# Design review: a nanobody against a type-4 uracil-DNA glycosylase

Target, a type-4 uracil-DNA glycosylase from Bacillota: MKEQELQKLNNKILEEHKDKEIVLGDGTVDSSIILVGEAPGANEVKLKKPFVGQAGKHLEEFLDILELQRKELYITNTVKFRPTRISKKTGRKINRAPSKKAIESFKEYLLTEIDIIKPDFIVTLGNIPLKTLVEDSNVKIGELHGKLQKVCINNKEYILFPLYHPAAVIYRKELKEVYYNDLYKLKEVLKKKVY

Starting nanobody (VHH): QVQLQESGGGLVQAGGSLRLSCAASGYTFSIIKTGWYRQAPGKEREFVAAILRRGLTFYADSVKGRFTISRDNAKNTVYLQMNSLKPEDTAVYYCAALVLPDSIKEYWGQGTQVTVSS

Folding the sequences together gives this model.
Amino acid sequence: MKEQELQKLNNKILEEHKDKEIVLGDGTVDSSIILVGEAPGANEVKLKKPFVGQAGKHLEEFLDILELQRKELYITNTVKFRPTRISKKTGRKINRAPSKKAIESFKEYLLTEIDIIKPDFIVTLGNIPLKTLVEDSNVKIGELHGKLQKVCINNKEYILFPLYHPAAVIYRKELKEVYYNDLYKLKEVLKKKVY
Amino acid sequence: QVQLQESGGGLVQAGGSLRLSCAASGYTFSIIKTGWYRQAPGKEREFVAAILRRGLTFYADSVKGRFTISRDNAKNTVYLQMNSLKPEDTAVYYCAALVLPDSIKEYWGQGTQVTVSS
């Protein structure tokens, strides 16, 4: 039932984007928690699995703090291919933020993943998945990080917990304490009482 | 409006077992999480165990391996099986539910006493 629906969605994504190196969501249809990132990187494309490169290192820390195993999450991205540009400095492909067009073209797939799985919690990393799922381009991670949100997807309500993107912590050291405090707040939501 | 009623508390010898029940009534759209918490006299309320609607479970370190949380969806009831009980498990045990009707809201039961004699 749910697994067949997810397979059908995944086959549709692959057929409609044969020109792209697609990285599909990973995990069981029975997962209580969906983790939604921005887009796959080079290692994710190479290994055809989300969150295995630098993002995978951040996921390991995320899992350690929450005392969860990877198999207990469904892990996906807002955009399921690697957006790239050519570095003027090296001439090599480097990561870029997904365009508005890319986000729009993959939005319905993400909403369908969520509708199939019907998780207890959605955890977003950074502005892109947050804005996509709240359907309000005016929301900002700086205002909503670490605060439970109620979102409506296909006439069903879900709890969303927004986190800063872990990469932002690398470039903005002042966010390090904020990110870890938010992770411990998420741990409290999952294991302890909620405000 | 969700109402929670705990039952199954009582007096038990150290090493013994009890099974607590948390029955939910006044059903809403979603009970996302049900948890057990306990408060001993003169101490702050502390987390014991939780179960998410989809079955993911969490335990406090002090009860891991001894306590098991479970759910019977047909009865809208969450259970806490407490084995190998110790005197330091003596407390009032409360259940609480995270519910998603109109807003994110937490509901609490009135508690059930567990006393473990040495």
């Amino acid at each position: 039932m749910k697994e067949q629906e997810l397979q059908k969605l995944n086959n549709k994504i692959l057929e409609e984007h044969k020109d792209k190196e697609i990285v599909l969501g990973d995990g069981t249809v029975d997962s209580s928690i969906i983790l939604v990132g921005e887009a796959p990187g080079a290692n994710e494309v190479k290994l055809k699995k989300p969150f295995v490169g630098q993002a995978g290192k951040h996921l390991e820390e995320f899992l350690d703090i929450l005392e969860l195993q990877r198999k207990e999450l469904y892990i996906t991205n807002t955009v399921k291919f690697r957006p790239t540009r050519i570095s003027k400095k090296t001439g090599r492909k480097i990561n870029r933020a997904p365009s508005k067009k890319a986000i729009e073209s993959f939005k319905e797939y993400l909403l369908t993943e969520i509708d199939i799985i019907k998780p207890d919690f959605i955890v977003t990393l950074g502005n892109i998945p947050l804005k996509t799922l709240v359907e309000d381009s005016n929301v900002k991670i700086g205002e909503l990080h670490g605060k439970l949100q109620k979102v409506c997807i296909n006439n069903k309500e879900y709890i969303l917990f927004p986190l800063y993107h872990p990469a932002a912590v690398i470039y903005r050291k002042e966010l390090k304490e904020v990110y870890y405090n938010d992770l411990y707040k998420l741990k409290e939501v999952l294991k302890k009482k909620v405000y | 409006q969700v109402q929670l009623q705990e039952s199954g508390g009582g007096l038990v010898q150290a090493g013994g077992s009890l099974r607590l029940s948390c029955a939910a009534s006044g059903y809403t759209f979603s009970i996302i999480k049900t948890g057990w918490y306990r408060q001993a006299p003169g101490k702050e309320r502390e987390f014991v165990a939780a179960i998410l609607r989809r079955g993911l479970t969490f335990y406090a370190d002090s009860v891991k391996g001894r306590f098991t949380i479970s759910r019977d969806n047909a009865k809208n009831t969450v259970y806490l099986q407490m084995n190998s009980l110790k005197p330091e498990d003596t407390a009032v045990y409360y259940c609480a539910a995270l519910v998603l009707p109109d807003s994110i809201k937490e509901y609490w039961g009135q508690g059930t006493q567990v006393t473990v004699s040495s």

The site spans three neighbouring areas of the target. The binder's CDR2 meets the loops carrying D30, S32 and D120 and extends to L68 and L190. CDR3 lies against the strand residues K150, E157 and I159. Framework residues and part of CDR3 meet the target's C-terminal end, around K192 and V194.

All structures and binding effects here are computed predictions, not measurements. Numbering is sequential along each chain and follows no antibody scheme. Each mutant is made from and compared with the reference, the best design so far.

## CDR3 and the target's strands

P101N scores above the starting design and becomes the reference. The CDR3 proline only grazes target K150 and E157, whereas the asparagine makes a backbone hydrogen bond to K150. Proline restricts the backbone and has no amide hydrogen, so replacing it may let the loop settle against the strand.

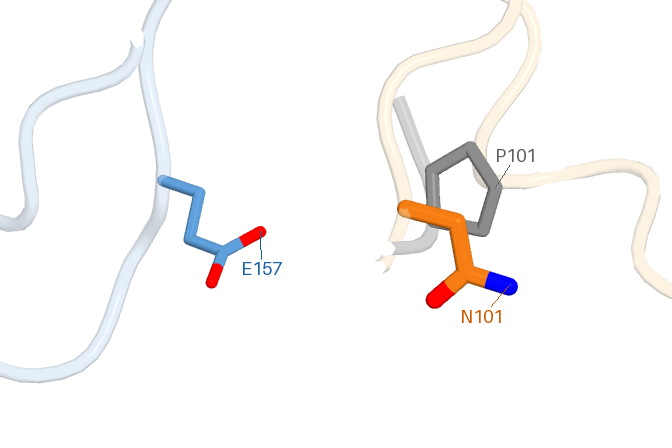
P101N beside target E157, with the old side chain in gray, the new one in orange and the target in blue. Each close-up shows one of several predicted models, with close polar atoms joined by dashes; some don't hold up in repeat predictions, and the text doesn't count them.

The mutant with L100I and E106M scores below the reference. Binder I100 keeps the leucine's contacts with target K150, E157, Y158 and I159. At 106, glutamate rests against target V194 and Y195, while methionine only brushes K193 and Y195. That lost packing is the more visible cost, though the edits are not separated, and a hydrogen bond gained from binder R54 to the target's V29 backbone does not compensate.

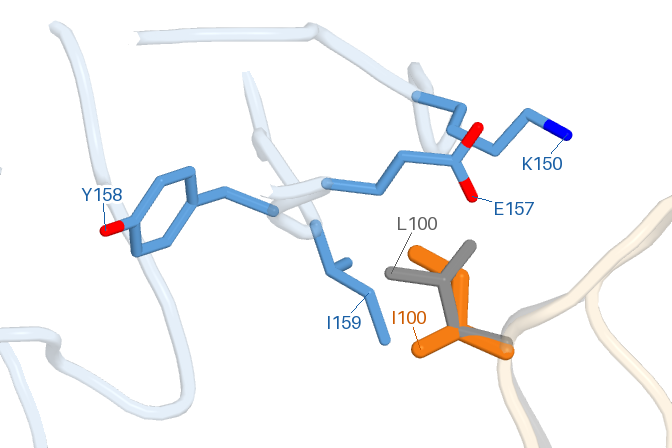
L100I with target K150, E157, Y158 and I159.

## CDR2 and the surface from D30 to L190

F58W is predicted to be harmful. Both rings lie against target L68, L190 and K191, and tryptophan adds a hydrogen bond to the backbone of target L66. The contacts do not explain the loss; the larger ring may simply fit less comfortably.

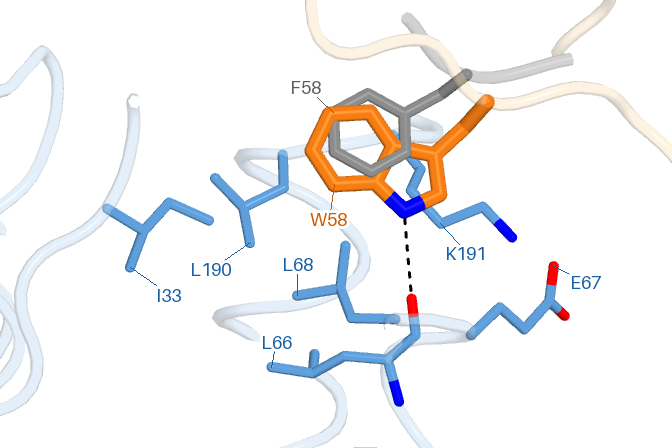
F58W among target I33, L66, E67, L68, L190 and K191.

Together, L56T and L100S score far below the reference. Binder L56 normally covers target S32, I33, L68 and E72, and L100 covers the strands around I159. With both replaced by small polar residues, the nanobody cannot be placed reliably. Removing nonpolar surface from two patches at once is a plausible cause.

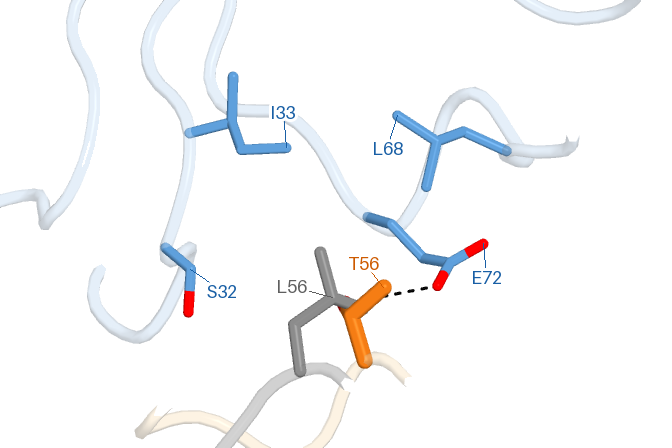
L56T with target S32, I33, L68 and E72.

R54W with E106Y is expected to hurt badly. In the reference, binder R54 forms a salt bridge with target D30 and hydrogen bonds to the backbones of I117 and K118, while binder E106 lies on the C-terminal tail. The mutant has no dependable modelled position, so its contacts are unknown. Either bulky ring, or either lost charge, could be responsible.

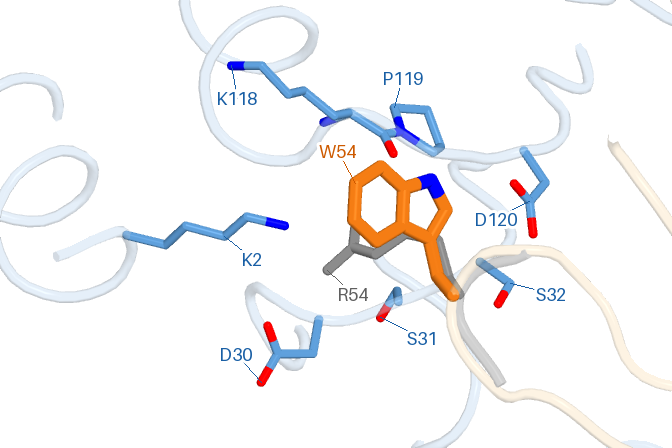
R54W with target K2, D30, S32, K118 and D120.

F58Y scores below the reference. Tyrosine keeps the packing against target L68, L190 and K191, and binder R54 gains a hydrogen bond to the target's V29 backbone, so no lost contact accounts for the result. Tyrosine and tryptophan each add size and a polar group, which suggests that this leucine-lined patch prefers a plain phenyl ring.

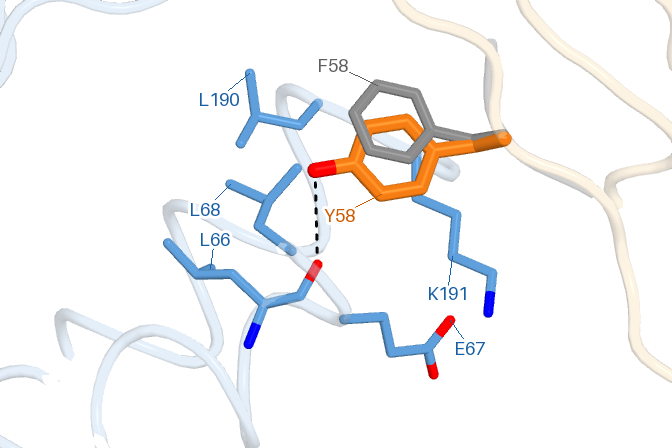
F58Y beside target L66, E67, L68, L190 and K191.

## The D120 loop and the surface under CDR3

The pair A50P and L98I is predicted to be harmful. In CDR2, proline turns a light touch on target K191 into packing. In CDR3, residue 98 trades target F121 and Y195 for V194. Binder I32 also leaves target D120, and binder D61 moves away from the like-charged target E67. These scattered changes suggest a shift in how the nanobody sits, which either edit could cause.

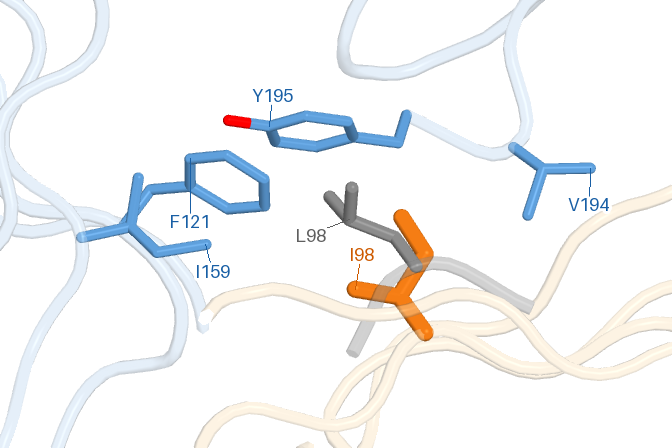
L98I with target F121, I159, V194 and Y195.

R53G combined with L100V scores above the reference, and both edits are carried forward with P101N. Glycine gives up the salt bridge to target D120 but keeps the backbone hydrogen bond to it. Valine loses target Y158 and retains K150, E157 and I159. Elsewhere, binder R54 gains packing against target S31 and P119, and binder L98 against I159, although binder L56 leaves L68. Smaller side chains may let their neighbours sit closer, but neither edit can take the credit alone.

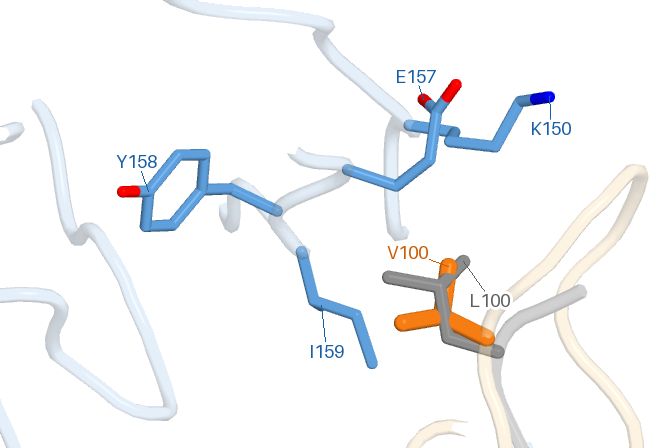
L100V against target K150, E157, Y158 and I159.

D102N is predicted to be harmless but no improvement, so the reference stands. Aspartate and asparagine make the same backbone hydrogen bond to target K150, while the one from binder N101 disappears. The negative charge at 102 appears to contribute little, even beside a lysine.

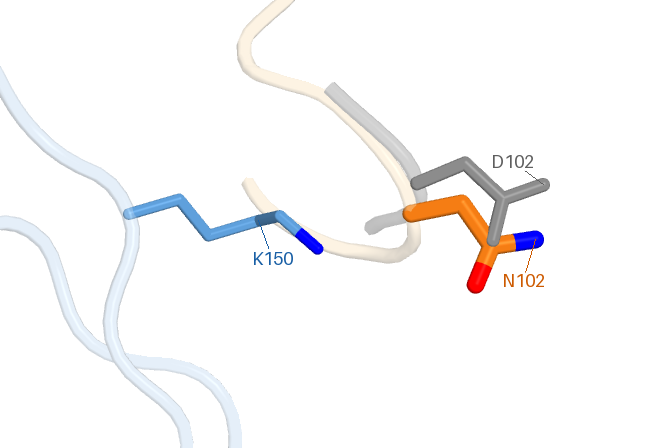
D102N next to target K150.

The mutant carrying G53L and S103Y scores far below the reference. Leucine keeps the backbone hydrogen bond to target D120, and tyrosine, like serine, hardly reaches target K150. Binder I32 loses target D120 and binder I104 loses K150, while binder L56 regains L68. Both edits add bulk without adding contacts of their own and may displace their loops, though the contacts do not fully explain so large a drop.

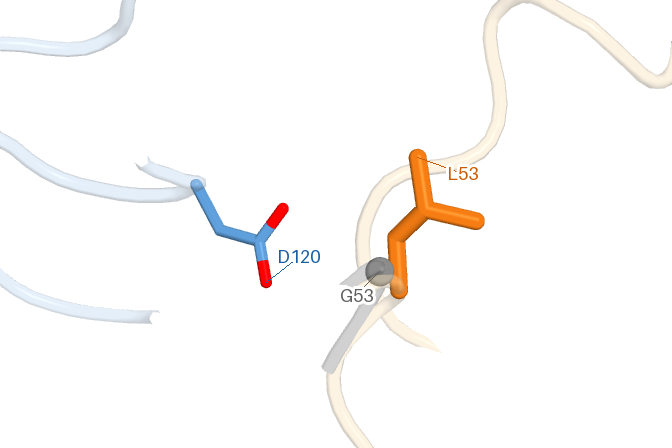
G53L next to target D120.

S103D scores about level with the reference and is not kept. Either residue only skims target K150, and the aspartate forms no salt bridge with it. Binder I104 loses its packing against target L148 and K150 at no evident net cost, suggesting some tolerance at this edge of the interface.

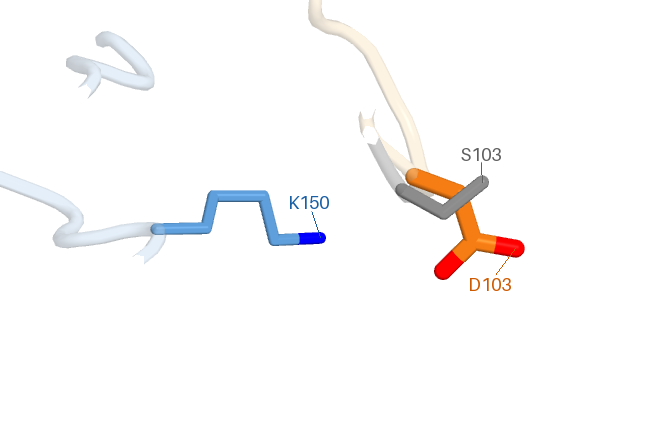
S103D beside target K150.

R54K with D102G is expected to help, and this mutant becomes the reference. Lysine lacks the arginine's salt bridge to target D30 and its contact with P119. Instead it lies along D30 and hydrogen bonds to the backbones of target V29 and I117, still close to the like-charged K2. Glycine at 102 adds a backbone hydrogen bond to target E157 and keeps the one to K150, although binder N101 and I104 lose their respective bond and packing there. A compact ammonium group may suit the backbone carbonyls, and glycine may ease the CDR3 turn; their shares of the gain are unknown.

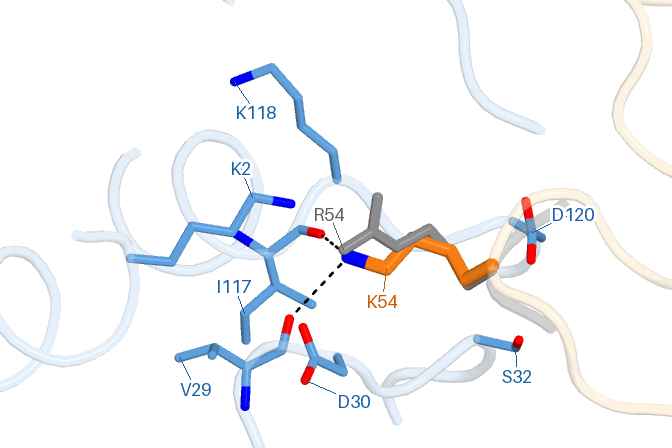
R54K among target K2, V29, D30, S32, I117, K118 and D120.

## The target's C-terminal tail

A97Q and E106D together score below the reference. Binder A97 lightly touches target V194, and E106 rests on V194 and Y195. Neither replacement holds a steady contact, and binder L98 also loses V194. Aspartate keeps the charge but is one methylene shorter, so reach may matter at 106, although glutamine at 97 could also disturb the base of CDR3.

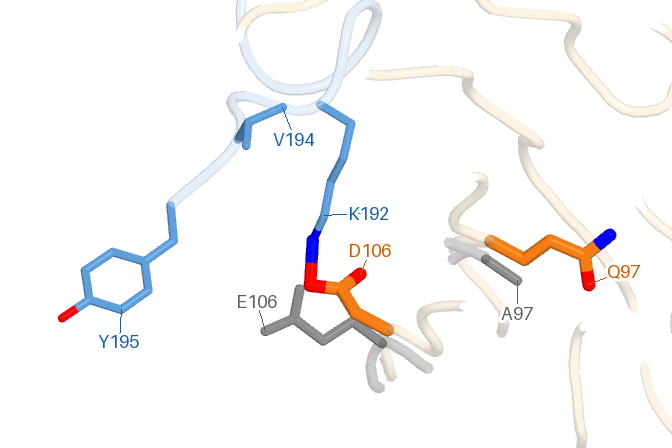
E106D and A97Q with target K192, V194 and Y195.

## The CDR2 face and its neighbours

I32V paired with K54F is predicted to be harmful. In CDR1, the shorter valine keeps target I159 but loses D120. Phenylalanine still covers target D30, S31 and S32, but its ring cannot donate the lysine's hydrogen bonds to V29 and I117. Binder L52 also loses target D120, and binder L56 its backbone hydrogen bond to S32. Any relief from removing a positive charge near target K2 seems too small to offset these losses.

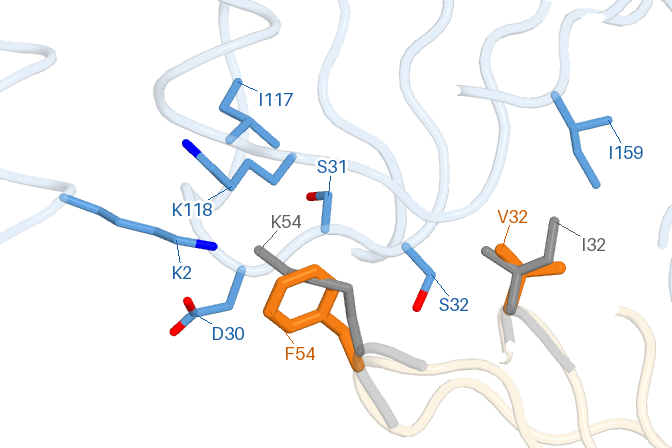
K54F and I32V with target K2, D30, S31, S32, I117, K118 and I159.

K54Y plus L56T is expected to hurt. Tyrosine hydrogen bonds to target K2 and the backbones of I117 and K118, but the bond to V29 goes, and its own backbone bond moves from D120 to S32. Threonine only grazes target S32, L68 and E72, giving up the leucine's packing there and on I33, along with its backbone bond to S32. Binder L52 shifts from target D120 to I33. The new polar contacts apparently cannot replace what is lost at D120 and under residue 56.

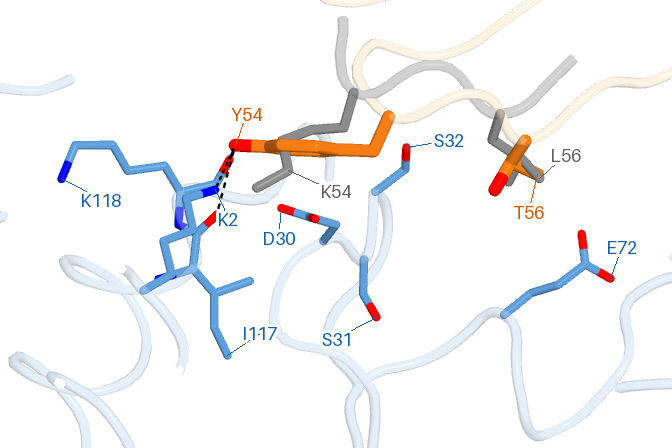
K54Y and L56T with target K2, D30, S31, S32, E72, I117 and K118.

With F58V and S103R, the mutant scores far below the reference. Valine reaches only target K191, losing L68 and L190. Arginine, like serine, scarcely meets target K150, and binder Y37 gains a contact with target K193. The lost hydrophobic packing is the clearest explanation, though a positive charge near K150 may add to the cost.

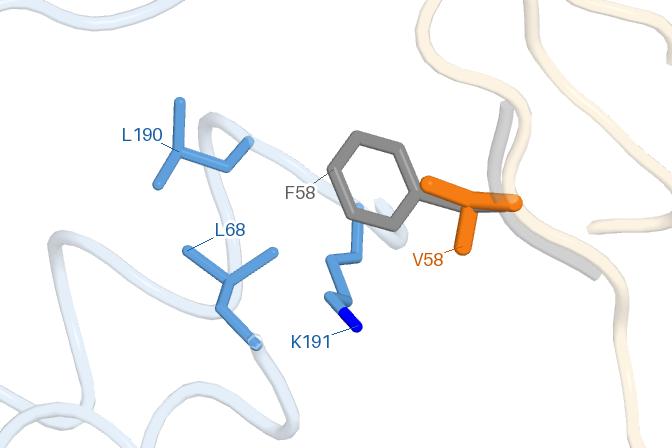
F58V with target L68, L190 and K191.

## The whole interface

The best design carries R53G, R54K, L100V, P101N and D102G. It scores far above the start, and its interface is modelled with confidence.

Final sequence: QVQLQESGGGLVQAGGSLRLSCAASGYTFSIIKTGWYRQAPGKEREFVAAILGKGLTFYADSVKGRFTISRDNAKNTVYLQMNSLKPEDTAVYYCAALVVNGSIKEYWGQGTQVTVSS

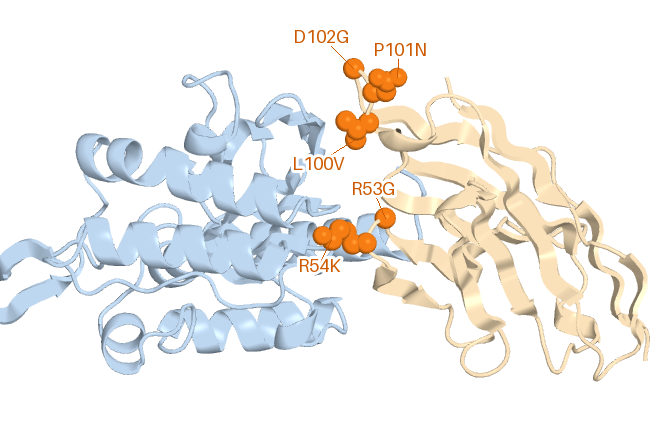
The final complex, with the target in pale blue, the binder in pale orange and the side chains that differ from the start as orange spheres.

In CDR2, the predictions favor glycine at 53 and lysine at 54, both holding target D120 through the backbone while the lysine side chain reaches V29 and I117. The starting salt bridges at these positions appear dispensable. Beside them, the preferred residues are leucine at 56 and phenylalanine at 58, covering the nonpolar patch of target I33, L68 and L190. Position 58 has the most direct evidence, since tyrosine and tryptophan each score lower as single edits.

In CDR3, the predictions favor a compact hydrophobic residue at 100 against target I159, followed by asparagine and glycine in a turn that makes backbone hydrogen bonds to K150 and E157. Binder L98 and E106, with framework Y37 and W108, hold the tail around target V194, while binder I32 spans target D120 and I159.

The predictions argue against proline at 101 and against resizing the ring at 58. They also disfavor aromatics at 54, small polar residues at 56 and 100, added bulk at 53 and 103, and replacing E106, though each of these is seen only alongside a second edit.